Mutating a minibinder against a viral tail protein

The target is a tail protein from a viral metagenome: MKDFINAIAMLWRRQRYVSLTGSGIICKTPGYLVYAHMIGTFAETSTVAVHDGENSNEEKIVDLKAYYSGADHFVPSLPVPFQRGLYAGFGATATSFTAVIITRRE

The starting binder is: SPSDFDLELVFVLGDVVLSYVIYEENGEYVSEASMTDREDESKKIPVTIIEEKFEGTTLTAYVRVDETGQIYEIDYNGLENSISARLVQ

Structure prediction before any mutation:
């Protein structure tokens, strides 16, 4: 375990990986979005919108779109802050969505 | 889950949320798994880590649902920023 933790320590401490297969809350506290990706479905174009907040009516900060079985990635040059929480809204069925976040303590 | 963790993986799996966390306690690394109802976080579903494999930047863990005997395989790849969880039994 120590060698594994040391090997991944190139990433920021307190990274949380959250995987969704449908719309939902990623995180209920402020933090930073480090990375996200989606994988589309075989049969259609898929979309995922990421919101600062707890639902799809709040400020949208990322749009992802994958054609058929394709993928889309969000790789910002600096972590993107979110002030309220993080929510993923699926516009069509995606096979998977993953977010990598840094959460604030407490 | 602990507020001072080294790695946390969260899987929303239909009606449940499976979490796996590594943190430091008393100078040692500790791993924990938990499962809750997706709609009610206070509804805990007891689980047990039955096996863990750490290789380079990868992790494979097996987590049993104590009541049903179902086993989930958790995979983490730090180089690809990928996680997965799948029912294997």
């Amino acid at each position: 375990m120590k060698d594994f933790i040391n090997a991944i320590a190139m990433l920021w401490r307190r990274q949380r990986y959250v995987s969704l297969t449908g719309s939902g809350i990623i995180c209920k506290t402020p933090g930073y979005l480090v990375y996200a990706h989606m994988i589309g479905t075989f049969a259609e174009t898929s979309t995922v919108a990421v919101h600062d907040g707890e639902n799809s009516n709040e400020e949208k900060i990322v749009d992802l779109k994958a054609y058929y079985s394709g993928a889309d990635h969000f790789v910002p040059s600096l972590p993107v802050p979110f002030q309220r929480g993080l929510y993923a809204g699926f516009g069509a069925t995606a096979t998977s969505f993953t977010a990598v976040i840094i959460t604030r303590r407490e | 889950s602990p507020s001072d963790f080294d790695l946390e993986l969260v899987f929303v799996l239909g009606d449940v949320v499976l979490s796996y966390v590594i943190y430091e306690e008393n100078g040692e690394y500790v791993s924990e798994a938990s499962m809750t109802d997706r709609e009610d976080e206070s509804k805990k579903i007891p689980v047990t880590i039955i096996e863990e494999k750490f290789e380079g930047t990868t992790l494979t863990a097996y987590v049993r649902v104590d009541e049903t005997g179902q086993i989930y395989e958790i995979d983490y790849n730090g180089l690809e920023n990928s996680i997965s969880a799948r029912l294997v039994q």

All structures and binding outcomes here are computational predictions, and none has been measured.

How do the binder mutations Asp4→Asn + Leu59→Ala affect the favourability of binding? It is predicted to fall sharply, so the starting design remains the baseline. Binder loop residue Asp4 only grazes target Arg14, whereas strand residue Leu59 rests against the target's helical Phe4. The mutant cannot be placed reliably, but alanine plausibly leaves a hydrophobic gap.

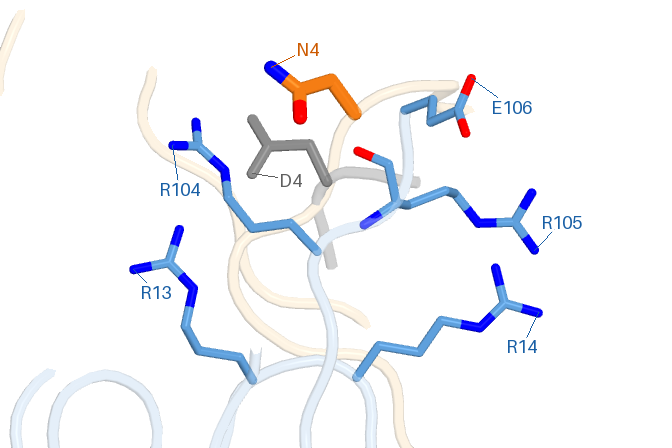
Asp4→Asn near target Arg13, Arg14 and Arg105, with the old side chain gray, the new one orange and target residues blue. Each close-up shows one of several predicted models, with close polar atoms joined by dashes; some don't hold up in repeat predictions, and the text doesn't count them.

Does Arg38→Ser + Glu80→Gln make the association less stable? No, predicted stability is about the same, and the baseline stays. Binder loop position 38 loses its hydrogen bond to the target's Ser23 backbone, while position 80 still skims target Tyr35. The lost bond may be dispensable, or offset by a new salt bridge from binder Glu8 to target Arg105.

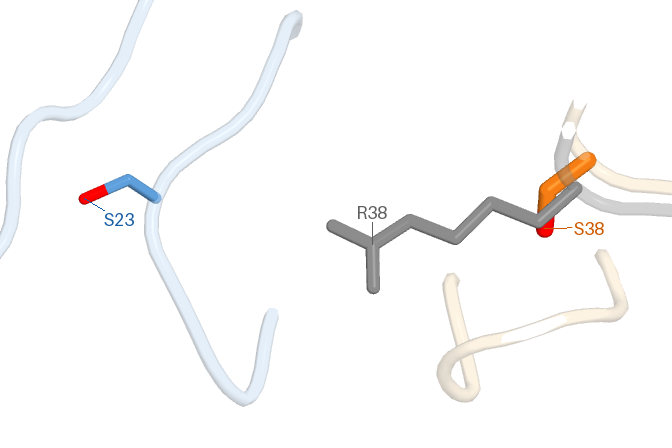
Arg38→Ser beside target Ser23.

Would Phe5→Leu + Tyr76→Phe raise or lower binding? Neither is expected, and the baseline stands. Binder position 5 loosens its contact with target Arg14. Binder Phe76 meets target Phe4, Ile8 and Tyr17 as tyrosine does, suggesting that the ring suffices without its hydroxyl.

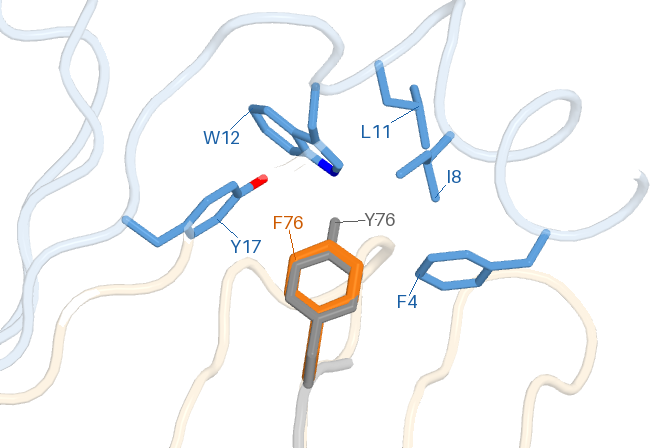
Tyr76→Phe among target Phe4, Ile8 and Tyr17.

Is Leu7→Phe + Thr57→Ile + Glu80→Asn likely to hurt the interaction? Yes, predicted binding weakens, and the mutant is dropped. In the baseline, Leu7 nestles against target Phe4, Ile8 and Tyr17, Thr57 meets target Ala7 and Ile8, and Glu80 is peripheral. A rigid ring at position 7 may crowd that patch, though no dependable model of the complex confirms it.

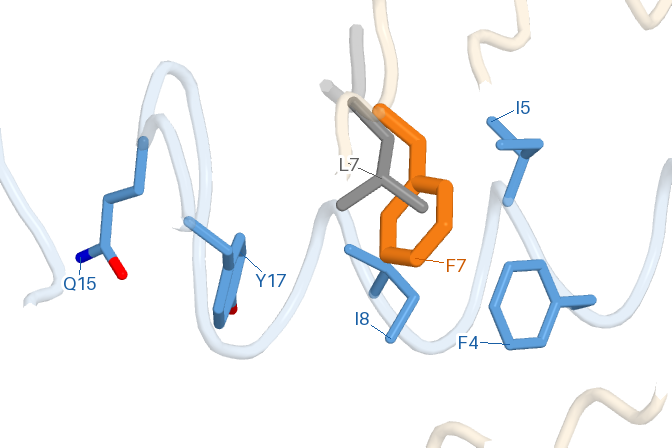
Leu7→Phe among target Phe4, Ile8 and Tyr17.

What does Ser3→Glu + Glu8→Trp + Val30→Trp do to the favourability of binding? It is computed to go down, leaving the baseline in place. Binder Ser3 and Val30 hardly reach the target, but Glu8 pairs backbones with target Tyr17 and forms a salt bridge with target Arg16. The mutant's placement is uncertain; losing that charge pair is one possible cause.

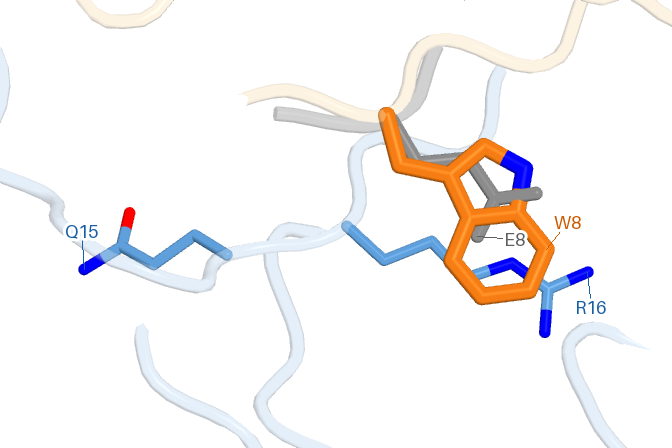
Glu8→Trp beside target Gln15 and Arg16.

Does Leu59→Pro + Tyr76→Asn destabilize the association? Yes, it is predicted to be far less stable, and the mutant is discarded. Both original residues contact target Phe4, with Tyr76 also covering target Ile8 and Tyr17. No clear binding geometry emerges. Proline may disrupt its strand, and small, polar asparagine poorly replaces an aromatic ring.

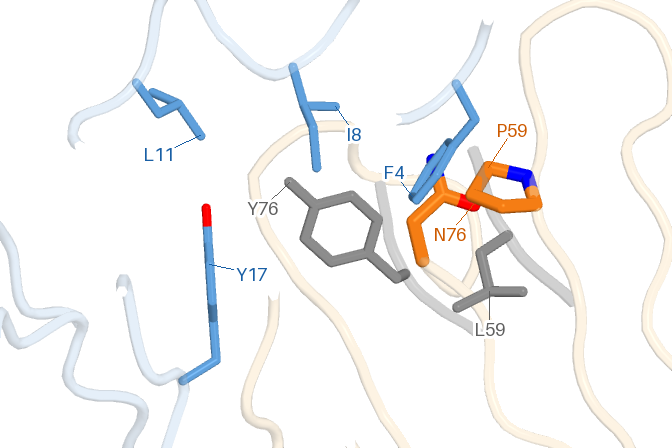
Leu59→Pro + Tyr76→Asn laid onto the baseline pose, near target Phe4, Ile8 and Tyr17.

Would Asn26→Asp + Phe54→Arg be expected to raise or lower binding? Raise it, most likely, and this becomes the baseline. Binder position 26 has no lasting target contact either way, while Arg54 keeps target Phe4 but loses Met1. Elsewhere, binder Asp4 gains a salt bridge to target Arg105 and binder Asp6 pairs backbones with target Arg14 and Gln15. These indirect gains may outweigh packing lost by binder Thr57 and Asn81.

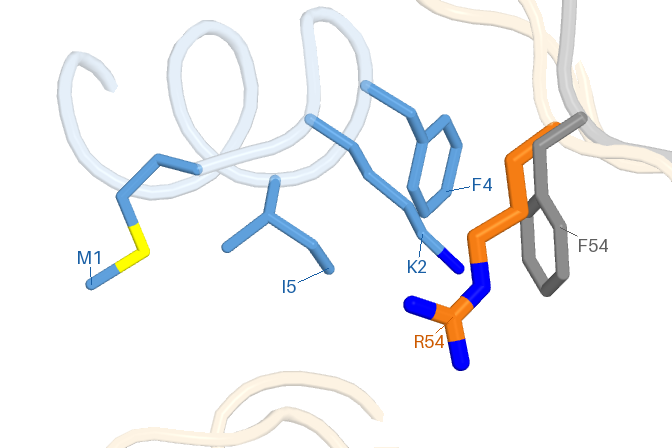
Phe54→Arg near target Met1 and Phe4.

How is the favourability of binding affected by Asp6→Gln + Thr58→Lys? It goes up in the prediction, and both mutations are kept. Binder Gln6 gives up a salt bridge with target Arg13, but pairs backbones with Arg13 and Gln15 and lies along Arg14. Position 58 remains marginal. Binder Phe5 moves from target Arg14 to Ile5, Ile8 and Ala9, a nonpolar surface that probably suits its ring better.

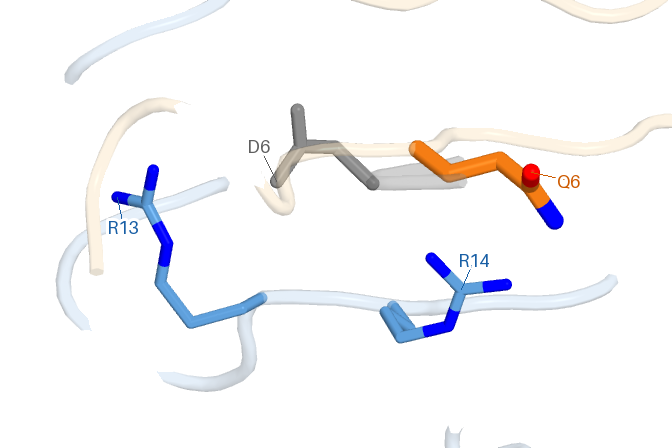
Asp6→Gln beside target Arg13 and Arg14.

Does Phe5→Met + Val12→Tyr + Tyr29→Leu make the complex less stable? Yes, predicted stability drops greatly, so the baseline holds. Of its predecessor's contacts, binder Met5 retains only target Ala9. Binder Leu29 reaches target Phe4 but loses Lys2 and a hydrogen bond to Asn6. Although binder Tyr12 adds contact with target Val18, binder Gln6 loses its backbone pairing, suggesting that this end of the strand loosens.

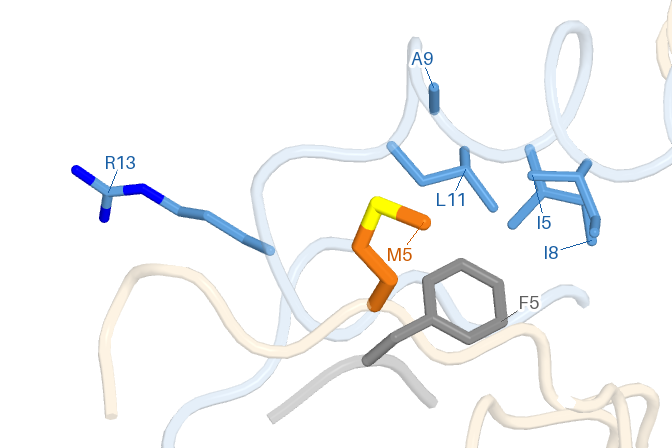
Phe5→Met near target Ile5, Ile8, Ala9 and Arg13.

Would Ser3→Asp + Val10→Ile + Val12→Gln raise or lower binding? It is expected to raise it, and all three carry forward. Binder position 3 still brushes target Arg13, and Ile10 preserves valine's contacts. Binder Gln12 keeps its hold on target Ser19 and Leu20 while adding hydrogen bonds to the Thr21 side chain and the Thr21 and Gly22 backbone. Its amide reaching this loop is the likeliest explanation, though it is not tested alone.

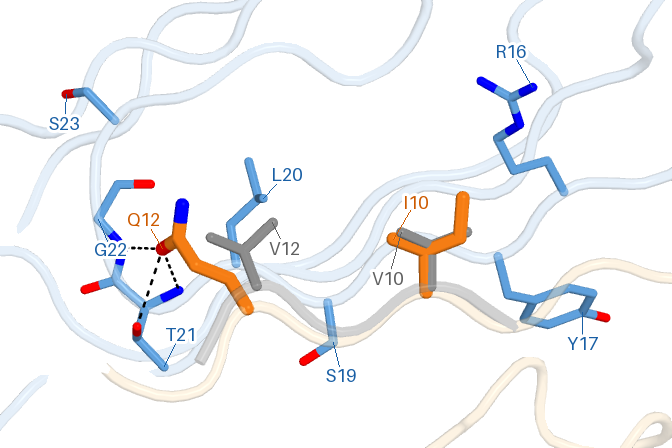
Val10→Ile + Val12→Gln along target Arg16, Ser19, Leu20, Thr21 and Gly22.

Could Ile10→Leu + Ile83→Val hurt the interaction? Yes, modelled binding is weaker, and neither is kept. Binder Leu10 has the same partners as isoleucine, though leucine generally favours strands less. The shorter binder Val83 keeps target Tyr17 but loses Val18 and Ser19, so thinner packing may contribute.

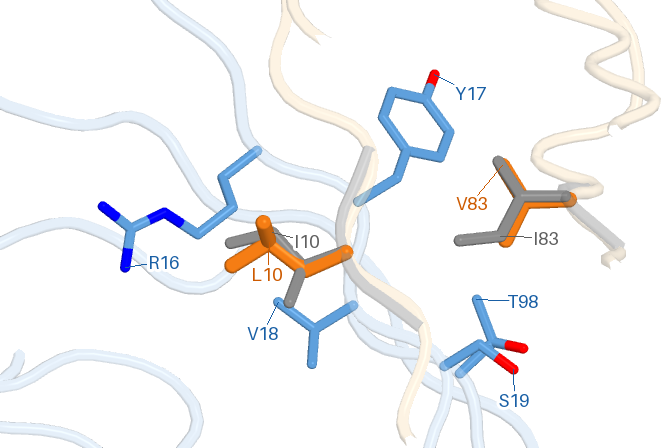
Ile10→Leu + Ile83→Val near target Arg16, Tyr17, Val18 and Ser19.

How does Asp4→Tyr + Phe5→Tyr + Gly56→Pro change the favourability of binding? It is predicted to decline, and the baseline is retained. The binder shifts: its Tyr4 leans on target Arg14, its Tyr5 leaves target Ile5, Ile8 and Ala9, and its Pro56 makes only glancing contact. Losing that hydrophobic cover, along with binder Glu24's salt bridge to target Arg13, could explain the decline.

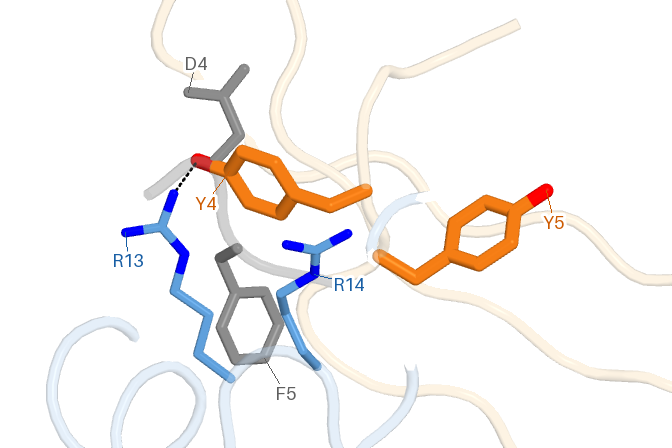
Asp4→Tyr + Phe5→Tyr near target Arg13 and Arg14, with the old binder laid onto the new pose.

Does Arg54→Lys + Tyr76→Phe make the association less stable? No, it is predicted to become more stable, giving a new baseline. Binder Lys54 meets target Met1 as well as Phe4, presumably through its hydrocarbon stem, and binder Ile22 also gains target Met1. Binder Phe76 keeps tyrosine's partners. Its earlier appearance in a neutral pair hints that lysine matters here, but neither mutation is isolated.

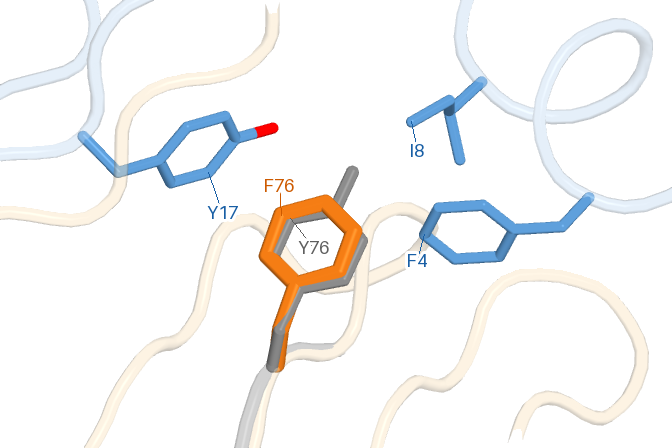
Tyr76→Phe against target Phe4, Ile8 and Tyr17.

Should Ile10→Asp + Ser31→Ile raise or lower binding? It is expected to lower it greatly, and the mutant is set aside. Binder Ser31 scarcely meets target Met1, whereas binder Ile10 covers target Arg16 and Val18 amid the backbone pairing. The mutant has no reliable placement, but aspartate, charged and a poor strand former, probably fits badly despite the nearby arginine.

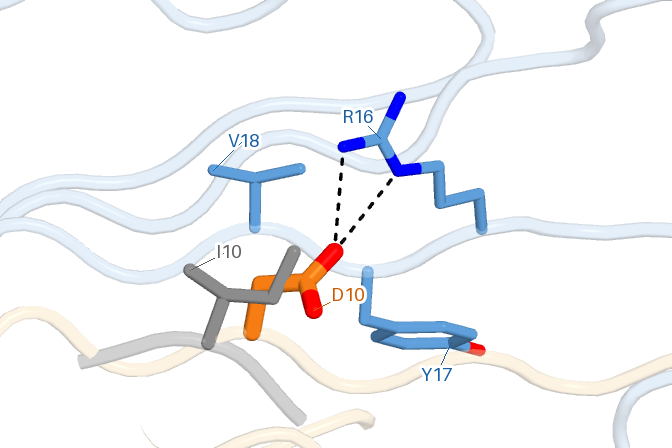
Ile10→Asp beside target Arg16, Tyr17 and Val18.

Is Phe11→Ala + Lys54→Val + Asn81→Phe likely to harm the interaction? Yes, the predicted harm is large, and the baseline stays. Binder Ala11 loses a faint contact with target Ser19, and binder Val54 no longer reaches target Met1. Binder Phe81 turns to target Trp12 and Ile102, giving up Tyr35, Val100 and the hydrogen bond to Tyr17. The new packing apparently cannot repay these losses.

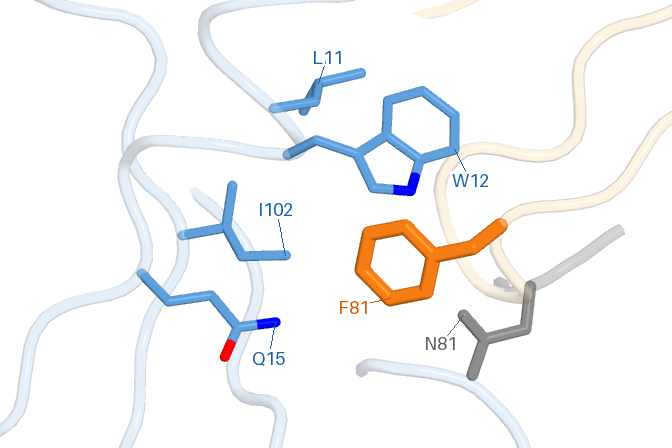
Asn81→Phe near target Trp12 and Ile102, with the old binder laid onto the new pose.

How is the favourability of binding affected by Asp4→Glu + Glu24→Ile? It is computed to go down, so neither is adopted. Binder Glu4 keeps the charge but loses the salt bridge to target Arg105 and the backbone hydrogen bond to Arg14. Uncharged binder Ile24 loses the salt bridge to target Arg13. Both charge and side-chain length may matter near these arginines.

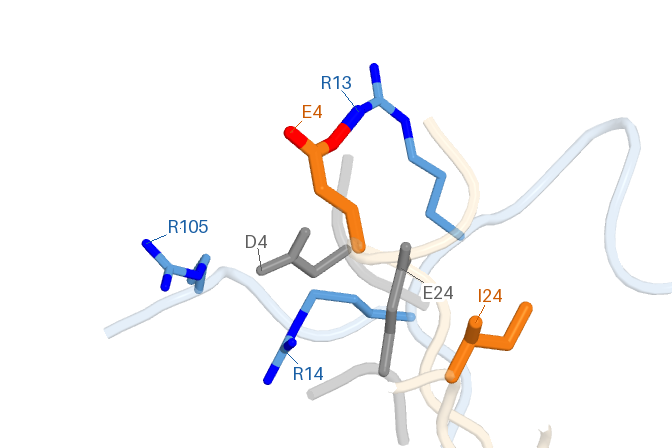
Asp4→Glu + Glu24→Ile near target Arg13, Arg14 and Arg105.

The best design carries Ser3→Asp + Asp6→Gln + Val10→Ile + Val12→Gln + Asn26→Asp + Phe54→Lys + Thr58→Lys + Tyr76→Phe and is predicted to bind far better than the start. Its sequence is: SPDDFQLELIFQLGDVVLSYVIYEEDGEYVSEASMTDREDESKKIPVTIIEEKKEGTKLTAYVRVDETGQIYEIDFNGLENSISARLVQ

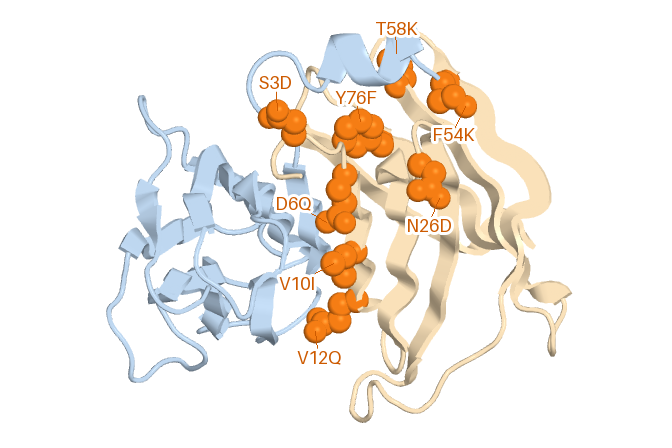
The final complex, with the target pale blue, the binder pale orange and side chains that differ from the start as orange spheres.

The predictions favour a binder strand, positions 6 to 12, that pairs backbones with the target from Arg13 to Ser19. Along it they prefer glutamine at 6, glutamate at 8 facing target Arg16, a β-branched hydrophobic residue at 10, and glutamine at 12 bonding to target Thr21 and Gly22.

Against the target's helix and Tyr17, they favour nonpolar cover from binder Phe5, Leu7, Leu59, Phe76 and Ile83, supported by Tyr29, a long side chain such as lysine at 54, and a hydrogen bond from Asn81. Acidic binder Asp4 and Glu24 complement target Arg105 and Arg13.

Because the mutations come in groups, these individual preferences remain inferences. The predictions argue against shrinking or crowding the hydrophobic patch, putting proline at 59 or aspartate at 10, and replacing the polar residues at 8, 24 and 81 with hydrophobic ones.